# Dressing a four-helix minibinder for the arginine-rimmed face of an acyl-ACP thioesterase

## The starting pose

The target was an acyl-ACP thioesterase from Gammaproteobacteria, an enzyme family that releases fatty acids from their carrier protein.

Target sequence: MNNYHFPIQVVAADIDEMGHVNNARYVNWMQDAATAHWVNITSAQQRSNYLWVVRRHQIDYLRPALMGDALVCQTWVDNCRGALCTRHYRITRGEELLLRAYSQWCMIGNINKQARPMRIPKDIVALFAKAP

The binder was a 78-residue minibinder built from four helices.

Starting design: QKSERRRELIALLKQYIDEIKAAGNPDAQKMLSFAENVLEYAKEIDDDDDDDEYEYFEFLLDNFKDGPDSKFFFFIQQ

The two are predicted to dock like this:
Amino acid sequence: MNNYHFPIQVVAADIDEMGHVNNARYVNWMQDAATAHWVNITSAQQRSNYLWVVRRHQIDYLRPALMGDALVCQTWVDNCRGALCTRHYRITRGEELLLRAYSQWCMIGNINKQARPMRIPKDIVALFAKAP
Amino acid sequence: QKSERRRELIALLKQYIDEIKAAGNPDAQKMLSFAENVLEYAKEIDDDDDDDEYEYFEFLLDNFKDGPDSKFFFFIQQ
Repeated sequence: MNNYHFPIQVVAADIDEMGHVNNARYVNWMQDAATAHWVNITSAQQRSNYLWVVRRHQIDYLRPALMGDALVCQTWVDNCRGALCTRHYRITRGEELLLRAYSQWCMIGNINKQARPMRIPKDIVALFAKAP
Repeated sequence: QKSERRRELIALLKQYIDEIKAAGNPDAQKMLSFAENVLEYAKEIDDDDDDDEYEYFEFLLDNFKDGPDSKFFFFIQQ
């Protein structure tokens, strides 16, 4: 699997009035990691041809992140069937697992700037499967 | 039965397309080309395709449920 590691630094802006990272902030980190991974493994042409719409997130909040934490979001994609795939996330502080999640993504073709349903191309599936 | 459900969803999509065509307003026209592309895709789904293809079709179809009043947005993520 192509496993992508995205560094995260928790800053004051991430902390709510209760002294904890805002729960919505984790979703932003998940989306940042997903975008960084997609950009890392694709060309500009592929990104213009293939668009993604998220359908569902499922998130387990296991341990809170704290001010000043240095975290890593590990993310990868599997279960590409037709136009759908599953993206997985693990956010860690050192060896501690803080969050485990997955999301379902739908591809929309955009070849020649024409939006149309399409199956995920085999070359894209191969990019998600290829070890770094 | 997936084939029966698929035929029902195709019939519903054709109904939405007819409603959009009848309205004729510019926003409805923008939706029409994508709706017709979705219909073409639906014709390619095998009766024995797994639940994921069916789920995708339902997701796409839902964008047209309000006919010419549909607020069609792609939330395109990079």

All the structures and binding effects described here were computed; none was measured.

In the starting model, helix 3 lay across the middle of the site. Its Tyr56 sat among the target's Ala83, Leu84, Cys106 and Pro117 and hydrogen-bonded to the backbone of the target's Met107 and Met118. Beside it, Phe59 covered the target's Val53, Arg55 and Cys106. Helix 2 leaned on the target loop at Ala115, Arg116 and Pro117, while helix 4 ran near the strand containing the target's Leu51 and Trp52. The binder's acidic stretch, from Asp46 to Glu53, faced a target rim bearing Arg81 and Arg119.

## Helix 3 and helix 4 over the strands

The first round put tryptophan in place of Asp50, tyrosine in place of Glu55, glutamate in place of Phe59 and tyrosine in place of Phe75. Asp50 had paired with the target's Arg81, and Glu55 with the target's Arg55. Phe59 was packed over the strands, and Phe75 only grazed the target's Trp52 and Val53. Together the swaps were predicted to be damaging, and the starting design remained the template. The model gave no reliable bound pose, so the new contacts are unknown. A likely factor was charge: two acids facing arginines were gone, and a new one sat where an aromatic ring had met a largely nonpolar patch.

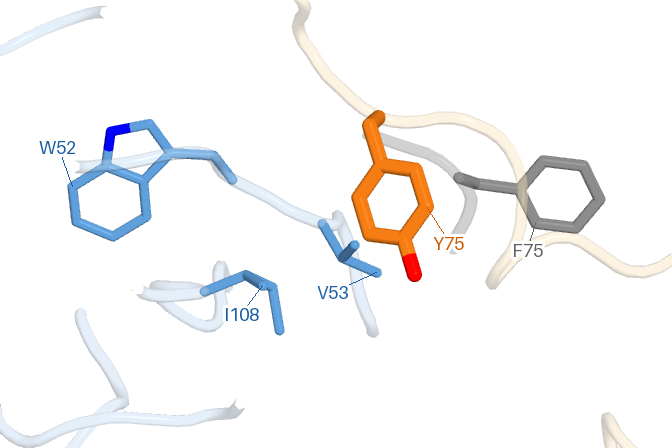
Tyrosine in place of the binder's Phe75, with the old side chain in gray, the new one in orange and the target's Trp52, Val53 and Ile108 in blue. Each close-up shows one of several predicted models, with close polar atoms joined by dashes; some don't hold up in repeat predictions, and the text doesn't count them.

The next round combined isoleucine in place of Asp50, tryptophan in place of Glu55, isoleucine in place of Phe59 and phenylalanine in place of Leu60. The first three positions held the contacts just described; Leu60 rested on the target's Pro117. The modelled interface deteriorated, and the template stayed. Again no trustworthy pose emerged. The loss of both acids probably hurt, though the four effects cannot be separated.

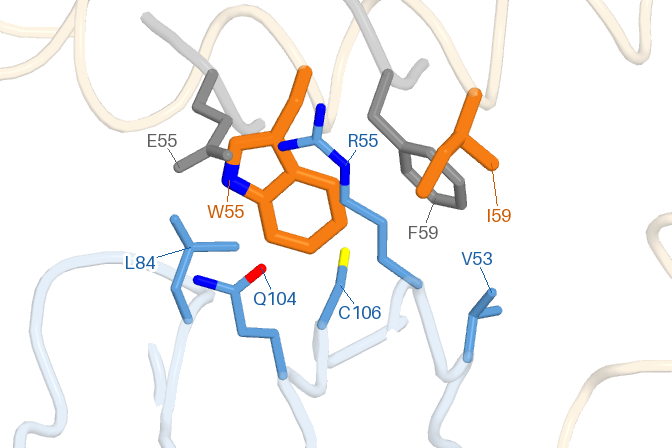
Tryptophan in place of the binder's Glu55 and isoleucine in place of Phe59, near the target's Val53, Arg55, Leu84, Gln104 and Cys106.

A smaller set followed: leucine in place of Glu55 and isoleucine in place of Leu60. These positions supplied the salt bridge to the target's Arg55 and the packing on its Pro117. Predicted affinity decreased, so neither swap was kept. The binding pose was too uncertain to read. Leucine cannot pair with an arginine, which may explain part of the drop.

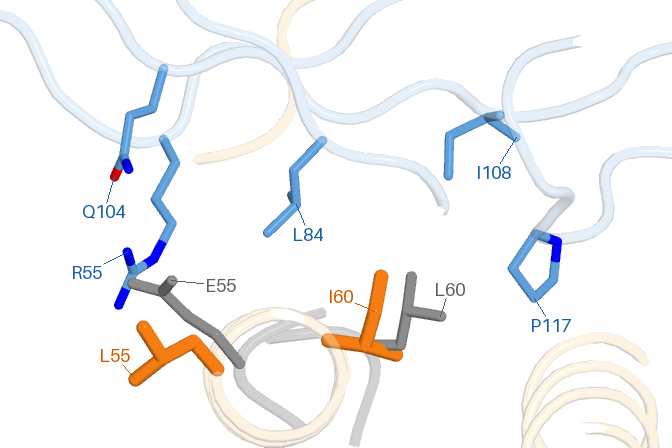
Leucine in place of the binder's Glu55 and isoleucine in place of Leu60, near the target's Arg55, Leu84, Gln104, Ile108 and Pro117.

The following round joined serine in place of Asp52, leucine in place of Glu55, phenylalanine in place of Leu60 and valine in place of Ile76. In the template, Asp52 lay against the target's Arg81 and Leu84, and Ile76 touched the target's Leu51. This combination, too, was predicted to be damaging, and the template was unchanged. With no dependable pose, the blame could not be divided; losing the charge at Glu55 remained a plausible contributor.

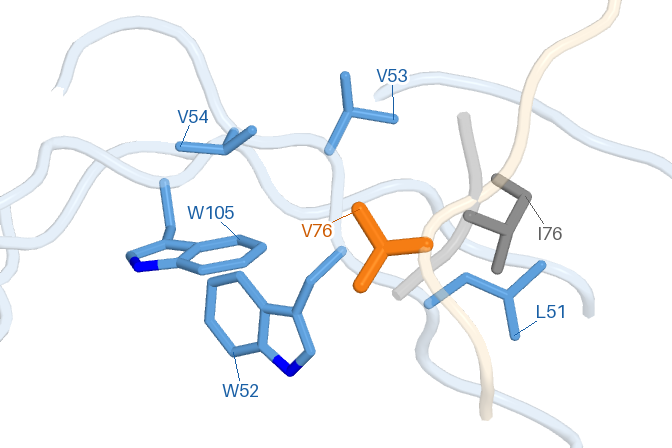
Valine in place of the binder's Ile76, near the target's Leu51, Trp52, Val53, Val54 and Trp105.

## The Arg81 corner

Two swaps came next: tryptophan in place of Asp52, and leucine in place of Gln77. Asp52 touched the target's Arg81 and Leu84. Gln77, near the end of helix 4, formed a backbone-to-backbone hydrogen bond with the target's Trp52 and packed against its Trp105. The pair was predicted to be advantageous and became the new template. The binder's Trp52 now covered the target's Arg81, Gly82 and Arg119, whereas Leu77 had no lasting contact and the Asp50 salt bridge to Arg81 disappeared. The broad ring's added contact may have outweighed those losses.

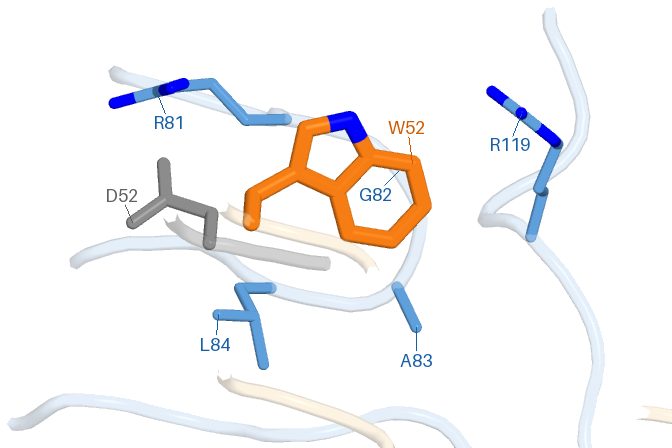
Tryptophan in place of the binder's Asp52, near the target's Arg81, Gly82, Ala83, Leu84 and Arg119.

## The acidic edge and the central tyrosine

In this template, Glu55 paired with the target's Arg55, packed on its Leu84 and hydrogen-bonded to its Gln104. The next round placed aspartate for Asn37, phenylalanine for Glu53, arginine for Glu55 and histidine for Tyr56. Asn37 had hydrogen-bonded to the backbone of the target's Ala115 and packed on Arg116; Glu53 had paired with the target's Arg119; Tyr56 held its central pocket. The modelled interface deteriorated sharply, and the template stood. No firm pose was available. Arginine at position 55 would set like charge against the target's Arg55, a probable part of the problem.

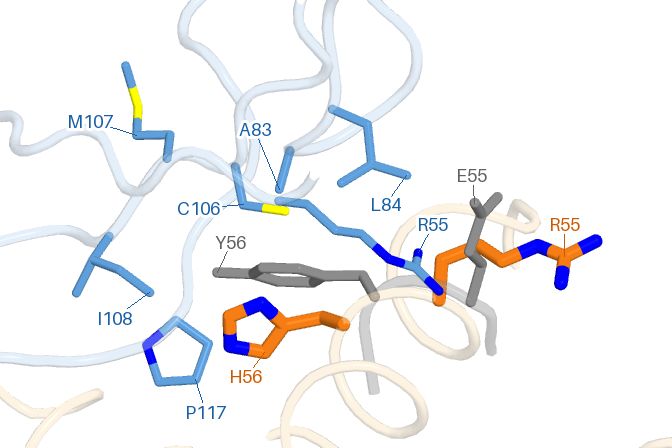
Histidine in place of the binder's Tyr56 and arginine in place of Glu55, laid onto the earlier design's pose, near the target's Arg55, Ala83, Leu84, Cys106, Met107, Ile108 and Pro117.

Another round brought aspartate in place of Glu55, methionine in place of Phe59, tyrosine in place of Phe72 and isoleucine in place of Leu77. Phe72 packed on the target's Val53, while Leu77 had no steady partner. Predicted affinity decreased greatly, and all four swaps were dropped. The contacts could not be resolved. Aspartate keeps the charge but is shorter than glutamate, so it may have reached the target's Arg55 less well; the other changes could have contributed equally.

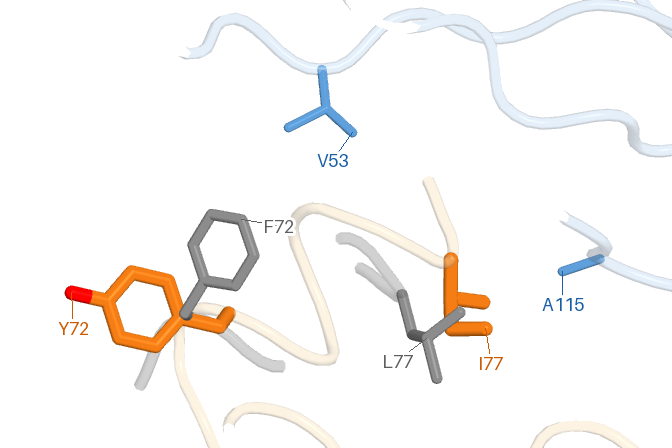
Isoleucine in place of the binder's Leu77 and tyrosine in place of Phe72, near the target's Val53 and Ala115.

Then came valine in place of Tyr41, tryptophan in place of Glu53, aspartate in place of Glu55 and isoleucine in place of Leu60. Tyr41 and Leu60 both packed on the target's Pro117, and Glu53 still paired with its Arg119. The outcome was a large predicted loss, leaving the template as it was. The modelled pose was again unreliable. Removing the acid opposite Arg119 probably cost something, but its share is unknown.

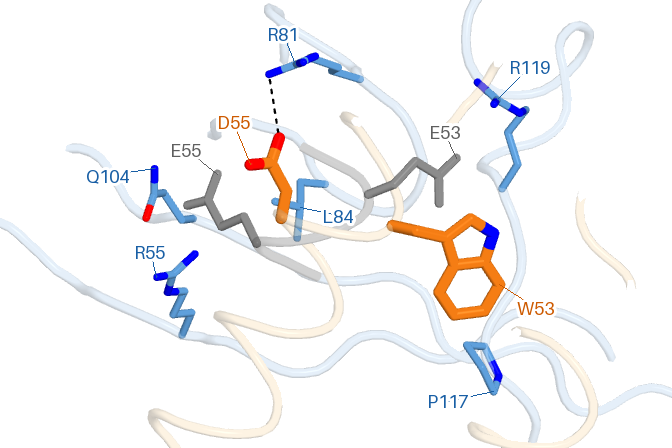
Aspartate in place of the binder's Glu55 and tryptophan in place of Glu53, near the target's Arg55, Arg81, Leu84, Gln104, Pro117 and Arg119.

A related round used glycine in place of Glu40, phenylalanine in place of Tyr41, arginine in place of Glu53 and aspartate in place of Glu55. Glu40 had paired with the target's Arg116. This set was predicted to be strongly damaging and was not carried forward. Although no clear pose was found, arginine at position 53 would face the target's Arg119 with the same charge, a likely source of repulsion.

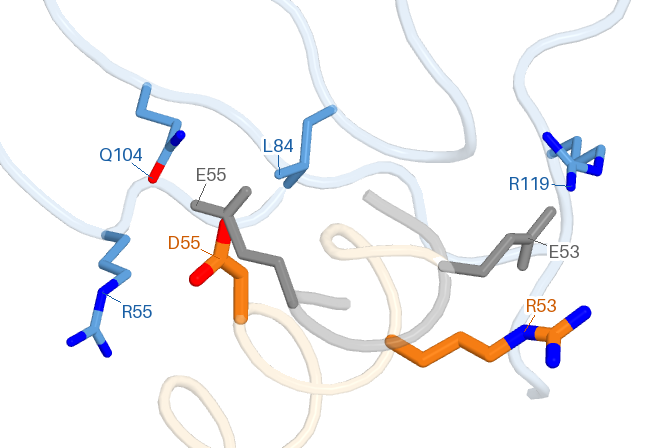
Aspartate in place of the binder's Glu55 and arginine in place of Glu53, near the target's Arg55, Leu84, Gln104 and Arg119.

## Back to the rim and helix 2

The next round replaced the binder's Trp52 with alanine and Phe64 with valine. Trp52 covered the target's Arg81, Gly82 and Arg119; Phe64 had no steady target contact. The modelled interface improved, and both swaps entered the template. Ala52 touched only Arg81, but the Asp50 salt bridge to Arg81 returned, and Tyr41 and Glu53 packed on Arg119. The smaller side chain may have left room for these neighbours.

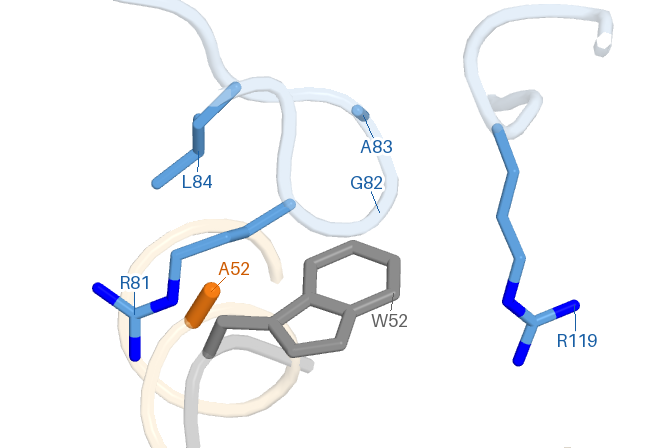
Alanine in place of the binder's Trp52, near the target's Arg81, Gly82, Ala83, Leu84 and Arg119.

Helix 2 then received tryptophan in place of Phe34, while the loop received glutamine in place of Asp49. Phe34 packed on the target's Ala115 and Arg116, and Asp49 barely reached Arg119. Predicted affinity decreased greatly, so the template held. Here the pose was readable: Trp34 touched Ile108, Ala115, Arg116 and Pro117, and Phe73 gained contact with Val53. Yet Glu40 lost its salt bridge to Arg116, and Glu53 its packing on Arg119. Those losses may have outweighed the larger ring's gains.

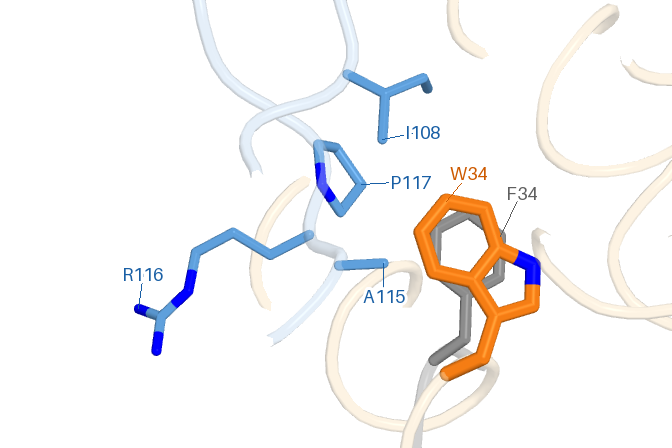
Tryptophan in place of the binder's Phe34, near the target's Ile108, Ala115, Arg116 and Pro117.

The round after that paired lysine in place of Glu44 with arginine in place of Asp50. Glu44 had no steady contact, whereas Asp50 formed the salt bridge to the target's Arg81. The two swaps were predicted to be severely damaging, and the template did not change. No secure pose was obtained. Placing arginine opposite Arg81 plausibly turned attraction into repulsion.

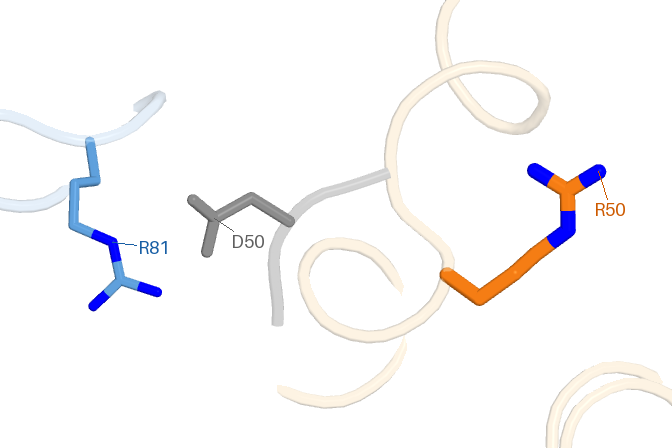
Arginine in place of the binder's Asp50, laid onto the earlier design's pose, near the target's Arg81.

A mixed round introduced alanine in place of Tyr16, phenylalanine in place of Tyr41, aspartate in place of Glu53 and leucine in place of Ile76. Tyr16 and Ile76 had no steady contact; Tyr41 packed on the target's Pro117 and Arg119, and Glu53 packed on and paired with Arg119. The combination was predicted to be advantageous and supplied the next template. Phe41 preserved both contacts, Asp53 kept the salt bridge, and Leu76 just met Ala115. Glu55 gained a salt bridge to Arg81 while Glu40 lost its own to Arg116. The tyrosine hydroxyl was apparently dispensable, but the contacts do not identify the source of the gain.

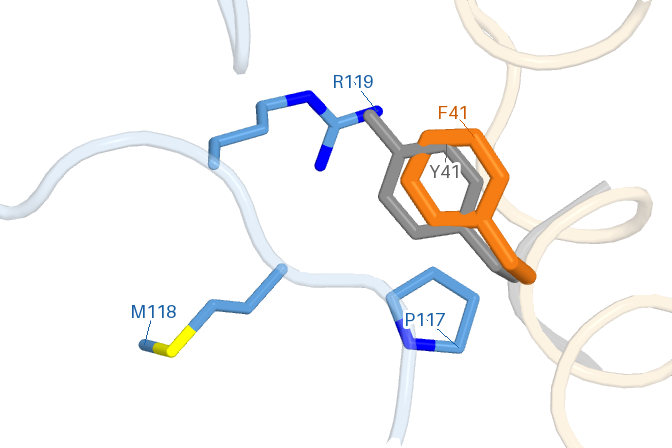
Phenylalanine in place of the binder's Tyr41, near the target's Pro117, Met118 and Arg119.

## Helix 2 and the outer surfaces

Next, alanine replaced both Ser3 and Asn37, leucine replaced Ile45, and lysine replaced Phe74. Asn37 hydrogen-bonded to the backbone of Ala115 and packed on Arg116. Ile45 brushed Arg119; Ser3 and Phe74 had no steady target contact. The modelled interface improved, and the set was retained. Ala37 still packed on Arg116 without the hydrogen bond, while Leu76 now packed on Ile108 and Ala115. That added nonpolar contact may have compensated for the lost bond.

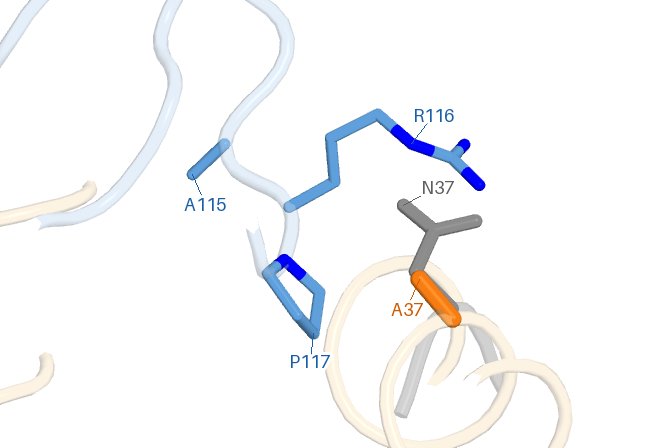
Alanine in place of the binder's Asn37, near the target's Ala115, Arg116 and Pro117.

Four surface swaps followed: arginine in place of Glu4, glutamine in place of Lys43, glutamine in place of Asn63 and arginine in place of Lys65. None of the original residues had a steady target contact. Predicted affinity increased, and all four joined the template. The new side chains also lacked steady contacts, so the interface does not explain the gain.

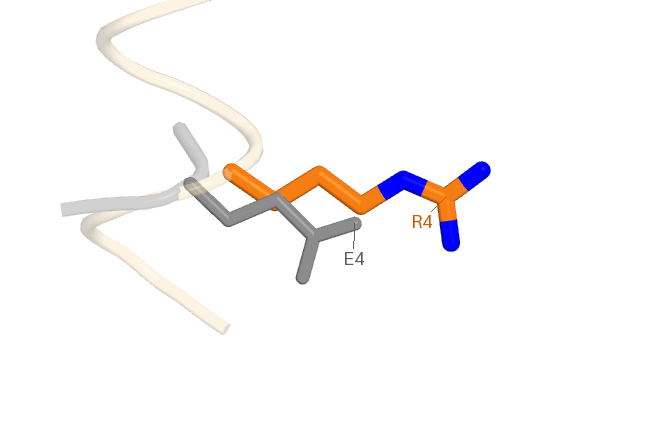
Arginine in place of the binder's Glu4, with no target residue close enough to be drawn.

Another outer set placed alanine for Lys30, glutamate for Ser33, glutamate for Asp62 and asparagine for Asp66. Only Ser33 came near the target, brushing Gln114. The swaps were predicted to be tolerated, with essentially no change, and the template was kept. Glu33 lost that faint contact, and the other three remained without steady partners, consistent with a neutral result.

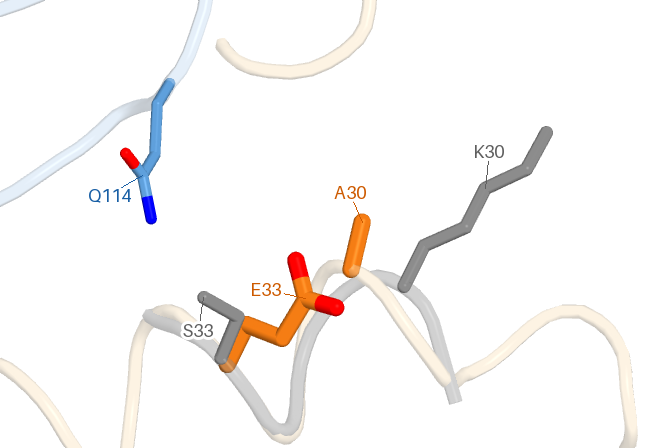
Glutamate in place of the binder's Ser33 and alanine in place of Lys30, near the target's Gln114.

The best design overall was therefore the template formed by the surface round with arginine at position 4. Its predicted improvement over the starting design was large.

Final design: QKARRRRELIALLKQAIDEIKAAGNPDAQKMLSFAEAVLEFAQELDDDDDDADYEYFEFLLDQVRDGPDSKFFKFLLQ

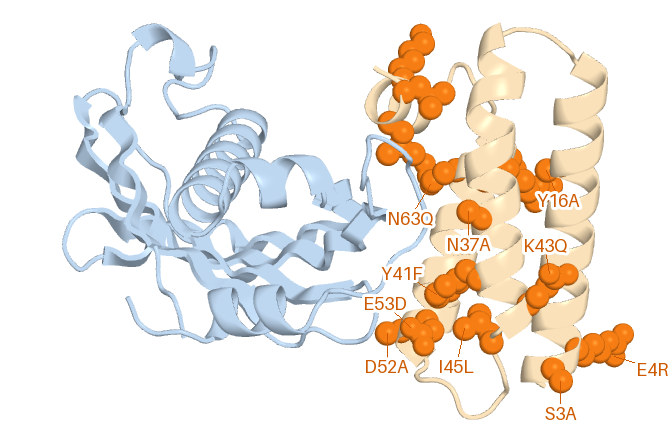
The whole final complex, with the target in pale blue, the binder in pale orange and the side chains that differ from the start as orange spheres.

## What this target wants from a binder

The predictions favor a nonpolar and aromatic centre framed by acids. Tyr56 and Phe59 fill the middle, Leu60 and Phe41 cover the target's Pro117, and Phe72, Phe75 and Leu76 extend the contact along the strands and to Ala115. Replacements at 56, 59, 60, 72 and 75 appeared only in losing combinations, which supports caution there without proving that each residue is essential. At 41, phenylalanine appeared in both a losing and a winning set, so its ring seems compatible with the site.

Around the rim, the predictions favor acids facing arginines: Asp50 toward Arg81, Asp53 toward Arg119, Glu55 toward Arg55 and Glu40 toward Arg116. Glutamate looks preferable at 55, since every alternative tried, including aspartate, came in a losing set. At 53, either acid was compatible with a good design. Basic residues at 50, 53 and 55 are best avoided; the case is clearest at 50, where the only accompanying swap was at a residue without steady target contact.

Size matters less predictably. Position 52 accepted tryptophan and then alanine in improving sets, while tryptophan at 34 accompanied a large loss despite gaining contacts. Alanine at 37 was compatible with improvement even without the hydrogen bond. The predictions therefore favor judging a swap by what its neighbours keep as well as by what it touches, and treating gains from distant surface changes as real in the model but unexplained by the interface.